Scientist: The target is a luciferase domain-containing protein from Halobacteria, possibly just one domain of it: MENKDTQERGTSREQITEIVSSWPGISVDEGRFNSTSFKLAGREIGHLHPRLADIDYPRSLRNQLIADGLTEQHHAVPEHPNATTFHIESADDIDHVAWLFRLSYLIRVAIQQEVGKGESESVEIDIQKGLDELAPSNTVRNAFEAALVG

The starting design is a 93-residue minibinder: NLGLSNQEQVAYIIGTVMDWAETPLAGEFLDDPEERRRVEAMSPEERRRRLRRAKRRMERLRRELARSGRTLNQEEFAQLRQRLQQIIREALQ

In silico complex, binder last:
């Protein structure tokens, strides 16, 4: 039963929130309809409901992730060009959801760095090291890099 | 599936589109690449000014649907999404 596992390890949402909230520059807010919102520089990268994660990406990266079967179109607005939904079926999905959030985080930080923010407050993340640690497929890596040029 | 009532699902859909319209990615909702580029060239302030009218239209729609008490079927949800998309498109033209 769900209650026993929840008390021992925390829910999937609680575990994912602990991971994502630890990343430099991430702030955590309560969102609408029982969600947890993760923001970078005041703009949401995604939010987490008890059994699904809505995560945003630039259009080309979003489309590639869906084409590769790594996530799905948004559960309520499938036409949303930046939003994805991953349905959380069990605790086995936690690492994949964290992977998806990390990818969204990295592309947002990379875009901020390209715009030349140049402030001491800017997030200091080695994007290539972060991306290498995720070990994405070539198609996802190419889509990530293409989103930076656009 | 969030376990939302039908009316809560309506509010969720409209809210999702309204939230998206506030982001720097709002132009990506447009299918035409030339229109997307034009919107991407707008300042955030110009984009917000154009979308303020769209948000008021979407908020009126939300209130009308809530007041009606109607239960929408799948086709009507699709029509709602299409109508929201059109509202944004008109505001950005």
């Amino acid at each position: 039963m769900e209650n026993k596992d929840t008390q021992e390890r925390g829910t999937s949402r609680e575990q994912i929130t602990e991971i994502v909230s630890s990343w430099p520059g991430i702030s955590v807010d309560e969102g609408r309809f029982n969600s947890t919102s993760f923001k970078l520089a005041g703009r949401e990268i995604g939010h987490l409901h008890p059994r699904l994660a809505d995560i945003d990406y630039p259009r080309s990266l979003r489309n590639q992730l869906i084409a590769d079967g790594l996530t799905e179109q948004h559960h309520a607005v499938p036409e949303h060009p930046n939003a994805t939904t991953f349905h959380i079926e069990s605790a086995d999905d936690i690492d994949h959801v964290a992977w998806l959030f990390r990818l969204s985080y990295l592309i947002r930080v990379a875009i901020q760095q390209e715009v030349g923010k140049g402030e001491s407050e800017s997030v200091e993340i080695d994007i290539q090291k972060g991306l290498d640690e995720l070990a994405p497929s070539n198609t996802v890596r190419n889509a990530f890099e293409a989103a930076l040029v656009g | 599936n969030l376990g939302l009532s039908n009316q809560e699902q309506v509010a969720y859909i409209i809210g999702t589109v309204m939230d998206w319209a506030e982001t720097p990615l709002a132009g990506e909702f447009l299918d035409d690449p030339e229109e997307r580029r034009r919107v991407e060239a707008m300042s955030p302030e110009e984009r917000r000014r154009r979308l303020r009218r769209a948000k008021r239209r979407m908020e009126r729609l939300r209130r009308e649907l809530a007041r009606s008490g109607r239960t929408l079927n799948q086709e009507e949800f699709a029509q709602l999404r299409q109508r929201l998309q059109q509202i944004i498109r008109e505001a950005l033209q």

How does it sit on the target?

Colleague: The structures and binding effects I describe are all computed predictions, not experimental findings. Binder helix 1 lies along the site. Its Y12 nestles among target F33, H49, H75 and A76, its D19 forms a salt bridge with target R32, and its W20 rests on target H80 and P81. On either side, binder L2 meets target H49, L52 and H75, and the loop after the helix reaches target R59. From helix 4, binder R81 pairs with target E79. Each swap is judged against the parent sequence, meaning the best design so far.

Scientist: Would L2N count as an affinity-maturing swap?

Colleague: No, it is predicted to erode affinity severely. Leucine fits against target H49, L52 and H75, whereas the asparagine design cannot be placed reliably. A polar amide is probably a poor match for that leucine and the histidine rings.

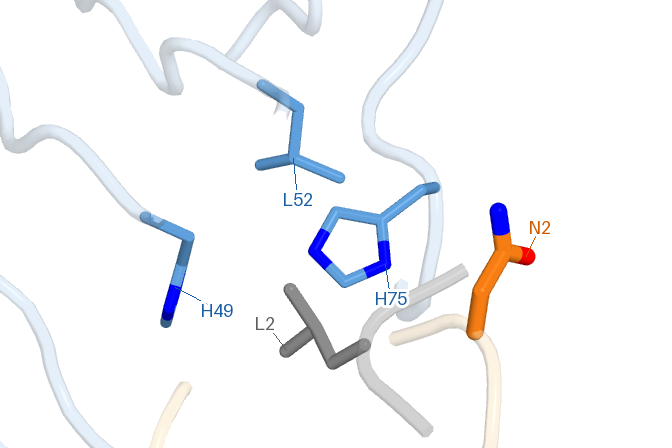
Binder L2N beside target H49, L52 and H75, with the old side chain gray, the new one orange and target residues blue. Each close-up shows one of several predicted models, with close polar atoms joined by dashes; some don't hold up in repeat predictions, and the text doesn't count them.

Scientist: If we introduce L2V, should we expect the binder to improve?

Colleague: No, expect a steep decline, again with no dependable binding geometry. Valine is hydrophobic but shorter and branched nearer the backbone, which suggests that leucine's reach and shape matter too.

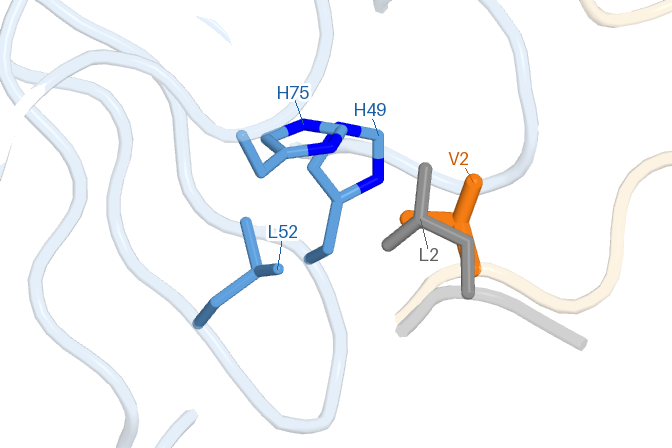
Binder L2V with target H49, L52 and H75.

Scientist: Where does Q9R stand relative to the parent sequence?

Colleague: Behind it in predicted binding. Glutamine only grazes target A76, and arginine grazes H75 and A76. New contacts appear elsewhere, including binder I13 against target V77, so the contacts don't explain the decline.

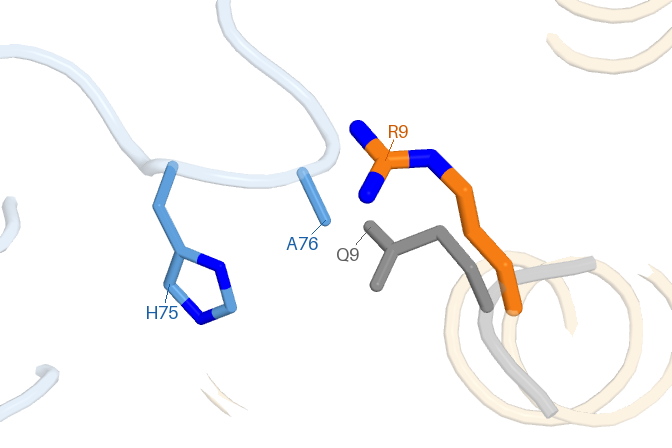
Binder Q9R with target H75 and A76.

Scientist: How should F29Y rank against the parent sequence?

Colleague: About level in modelled binding, so F29 stays. Either ring lies against target P81, and the added hydroxyl finds no steady partner.

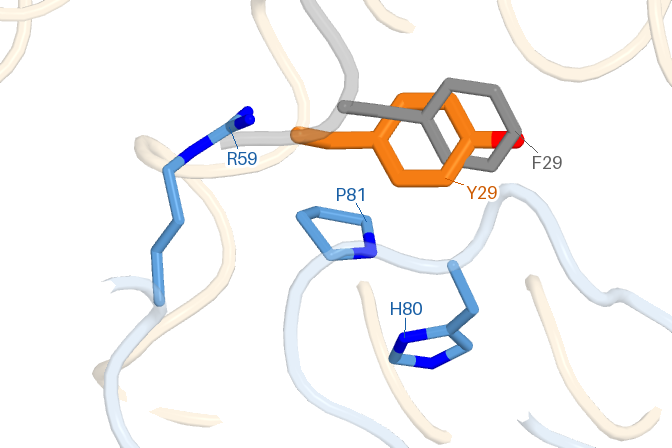
Binder F29Y with target R59, H80 and P81.

Scientist: Would E22D/T23S mature affinity?

Colleague: Yes, predicted affinity rises, and this becomes the parent sequence. Neither original residue holds a steady target contact, while D22 brushes target R43 and S23 brushes target R108. An acid near arginine is plausibly helpful, but such faint contacts explain little, and neither swap can be credited alone.

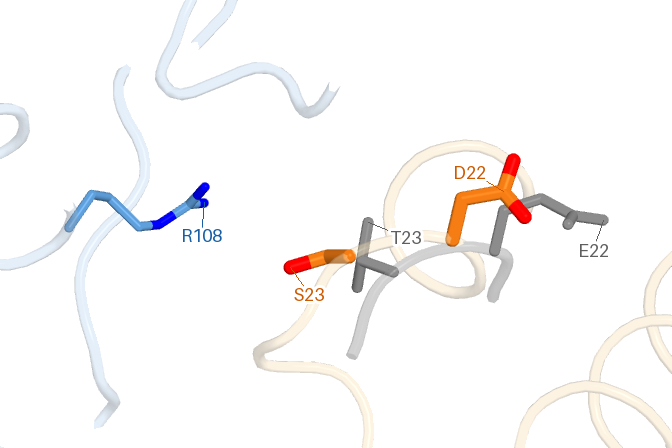
Binder E22D/T23S with target R108.

Scientist: Should we expect an improvement from W20Y?

Colleague: No, expect a decline. Tryptophan covers target H80 and P81 and hydrogen-bonds to N82, while tyrosine keeps only H80. Its smaller ring seems unable to span this stretch of target loop.

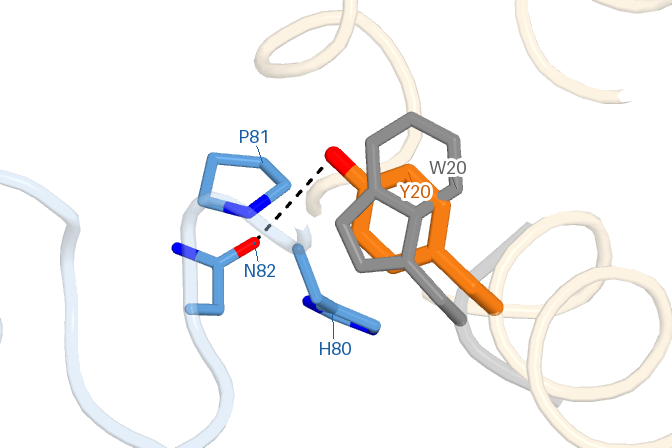
Binder W20Y with target H80, P81 and N82.

Scientist: Where does E28Y stand against the parent sequence?

Colleague: Behind it, by prediction. Binder E28 lies against target P58 and R59 and hydrogen-bonds with R59 and N82. Tyrosine leans on target R59 and P81 without those bonds. Binder L4 and E8 also leave target F33, and binder W20 loses its bond to target N82, so the cost may be spread across the interface.

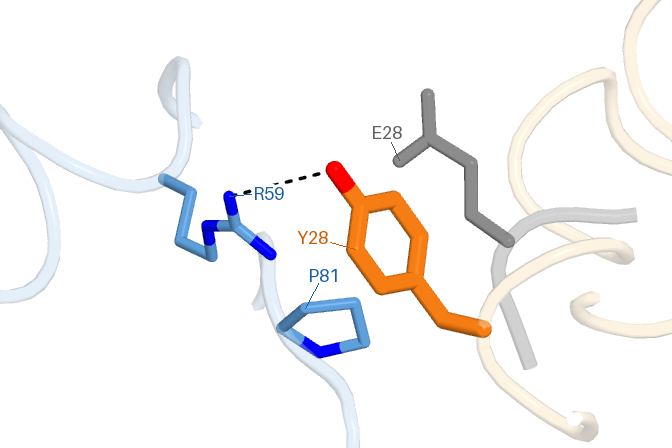
Binder E28Y with target R59 and P81, the old binder overlaid on the new pose.

Scientist: How does R81V rank?

Colleague: Below the parent sequence in computed binding. Valine still touches target V77 and E79, but gives up P78 and the salt bridge to E79. A long, positive side chain appears better suited to reaching that acid.

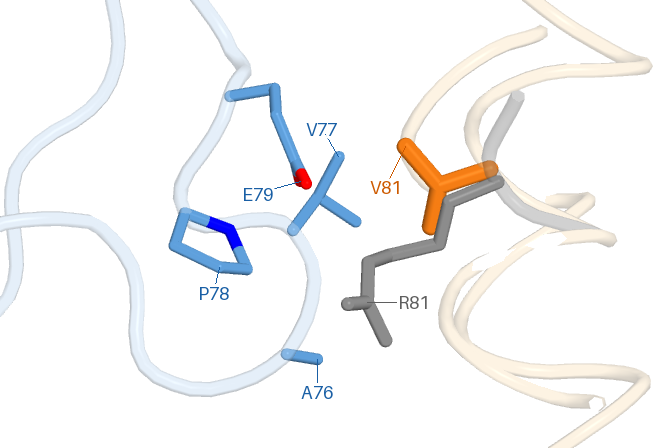
Binder R81V with target A76, V77, P78 and E79.

Scientist: Is G15Y an affinity-maturing swap?

Colleague: Yes, it is predicted to mature affinity, and it is carried forward. Glycine offers a backbone hydrogen bond to target R32; tyrosine instead settles against R32 and F33. Aromatic rings pair well with both arginine and phenylalanine, which probably outweighs losing that bond and binder E8's contact with target F33.

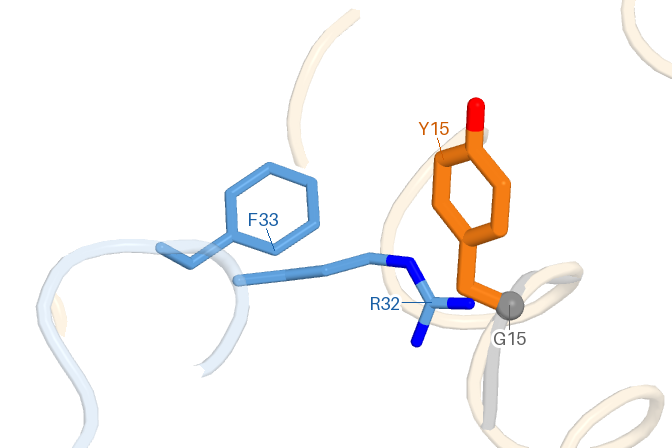
Binder G15Y with target R32 and F33.

Scientist: If we introduce W20N, should the binder improve?

Colleague: No, expect a large decline. Tryptophan engages target H80, P81 and N82, but with asparagine no trustworthy pose emerges. Taken with W20Y, this suggests that the position needs a broad ring surface, and that a group able to hydrogen-bond is not enough.

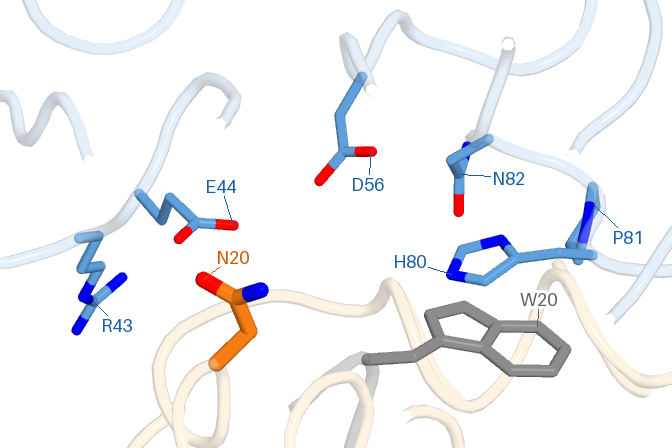
Binder W20N overlaid on the earlier design's pose, with target R43, E44, D56, H80, P81 and N82.

Scientist: Where does Q9F stand relative to the parent sequence?

Colleague: Far behind in predicted binding. Glutamine merely skims target A76, yet the phenylalanine design has no convincing placement. Since arginine also fares worse, extra bulk may be unwelcome here, though the contacts don't establish that.

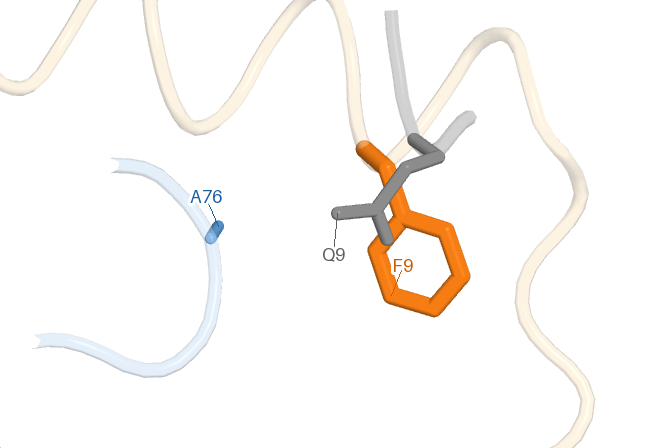
Binder Q9F overlaid on the earlier design's pose, with target A76.

Scientist: How should L2T be ranked?

Colleague: Below the parent sequence, as modelled. Leucine's fit against target H49, L52 and H75 shrinks to a glancing touch on L52. Like asparagine and valine, threonine presumably lacks the nonpolar reach to fill this patch.

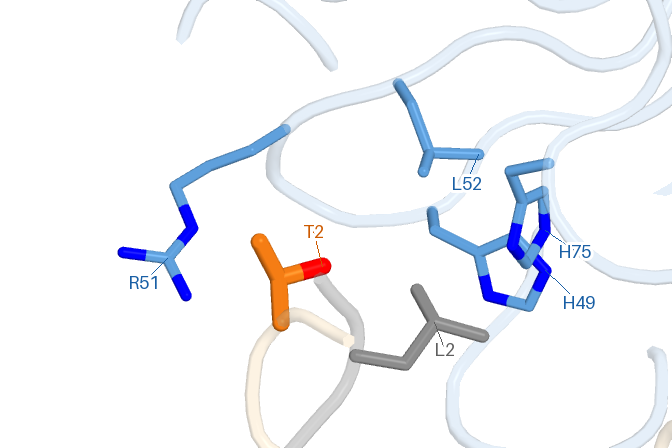
Binder L2T with target H49, R51, L52 and H75.

Scientist: Would N1W mature affinity?

Colleague: No, it erodes predicted affinity. Asparagine has no lasting contact, and tryptophan gains one with target A76. However, binder Y12 trades its packing against target H49 for H74, so the new contact may come at the price of unsettling a better one.

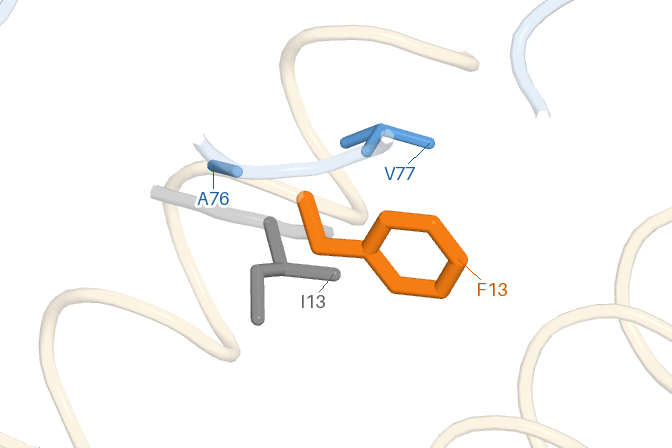
Binder N1W with target H75 and A76.

Scientist: Should we expect I13F to improve the binder?

Colleague: No, expect a sharp decline. Both side chains touch target V77, but with phenylalanine, binder V17 loses target V77 and binder W20 loses target P81. Binder Y12 also stops packing against target H49 and picks up H47 and H74. The larger ring seems to change how helix 1 is seated.

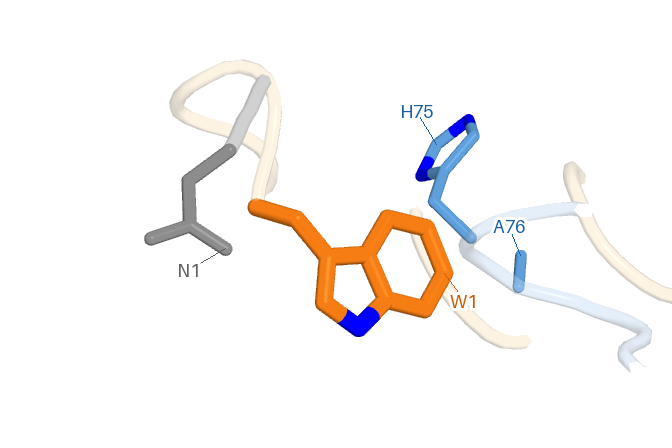
Binder I13F with target A76 and V77.

Scientist: Where does V17F stand?

Colleague: Ahead in predicted binding, making it the new parent sequence. Phenylalanine keeps valine's contact with target V77 and may cover that hydrophobic side chain more fully. Binder Q85 also gains a hydrogen bond to target E79, although binder W20 slips off target P81.

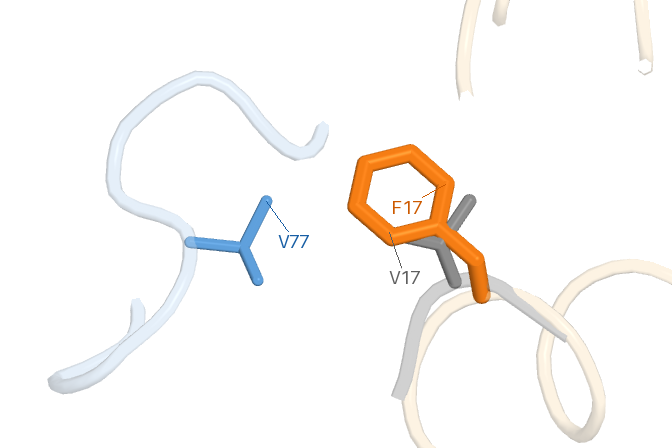
Binder V17F with target V77.

Scientist: How does D19P/F29Y rank against the parent sequence?

Colleague: Far below it in computed binding. Proline removes D19's salt bridge to target R32 and makes no steady contact itself. Binder Y29 keeps target P81 and adds packing and a hydrogen bond with H80. F29Y alone is about neutral in an earlier parent, so suspicion falls on proline, which also tends to disrupt helices, though it is never tried alone.

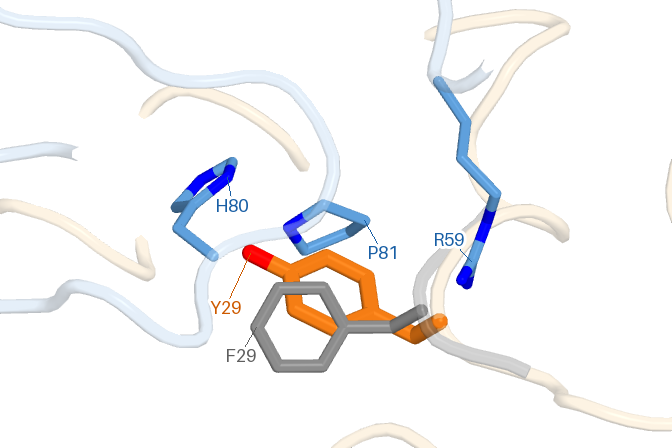
Binder F29Y with target R59, H80 and P81.

Scientist: Would Y12T count as affinity-maturing?

Colleague: No, predicted affinity falls heavily. Tyrosine sits among target F33, H49, H75 and A76 and hydrogen-bonds to H49, D54 and H75. Threonine scarcely reaches target F33, H75 and A76 and makes none of those bonds. It has a hydroxyl too, but apparently needs the ring to fill the space and carry that group far enough.

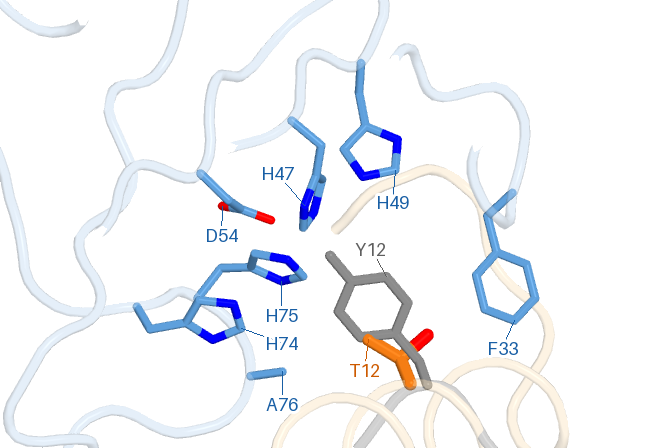
Binder Y12T with target F33, H47, H49, D54, H74, H75 and A76.

Scientist: If we introduce P24L, should the binder improve?

Colleague: Yes, improvement is expected, and the swap is kept. Proline rests against target R43 and R108, while leucine has no steady target contact, so the benefit looks indirect. Binder W20 gains packing with target E79 and P81 but loses its bond to N82. Binder E28 reaches target R43, and binder L25 leaves target Y57 and P58. Removing proline may let the end of helix 1 and the following loop settle differently.

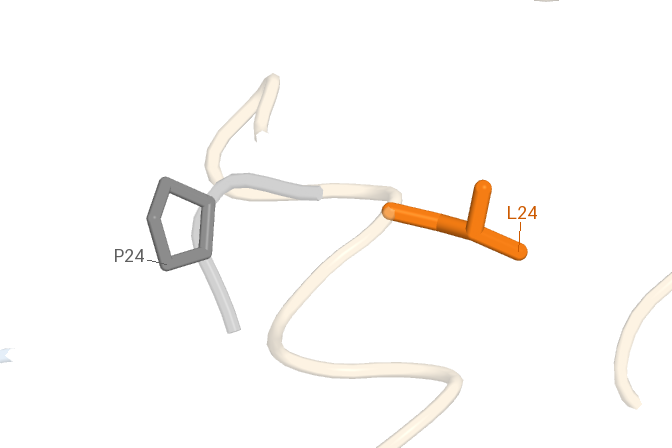
Binder P24L, the old binder overlaid on the new pose, with no target residue near enough to draw.

Scientist: Which design is best overall?

Colleague: The one carrying G15Y/V17F/E22D/T23S/P24L, which has a confidently modelled interface and is predicted to bind far better than the start. Its sequence is: NLGLSNQEQVAYIIYTFMDWADSLLAGEFLDDPEERRRVEAMSPEERRRRLRRAKRRMERLRRELARSGRTLNQEEFAQLRQRLQQIIREALQ

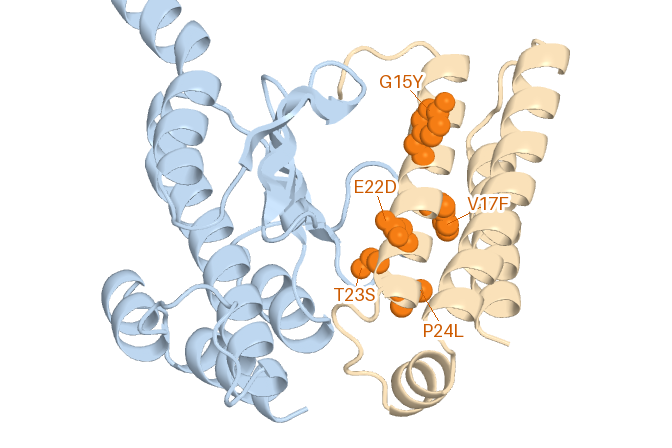
The whole final complex, with the target pale blue, the binder pale orange and side chains that differ from the start as orange spheres.

Scientist: What does this target want from a binder?

Colleague: The predictions favor well-fitted hydrophobic and aromatic side chains in and around helix 1. That means leucine at binder position 2 for target H49, L52 and H75, tyrosine at 12 for packing and hydrogen bonds around target H49, D54 and H75, and tryptophan at 20 across target E79, H80 and P81. Rings are also favored at binder 15, against target R32 and F33, and at 17, against target V77.

Around these, they favor complementary charges. In the final design, binder D19 pairs with target R32, binder D22 with target R43, binder E28 with target R43 and R108, and binder R81 with target E79. Binder D32 and E35 meet target R59, though no swap tests them, and binder F29 lies in a patch that includes target Y57, P58 and I111.

The predictions argue against shrinking binder positions 2, 12, 20 or 81, adding bulk at 1, 9 or 13, and replacing the acid at 28 with tyrosine. They prefer leucine to proline at 24, and probably disfavor proline at 19 as well. A new contact is not enough to earn a better prediction, so judge each swap by what happens to the rest of the interface too.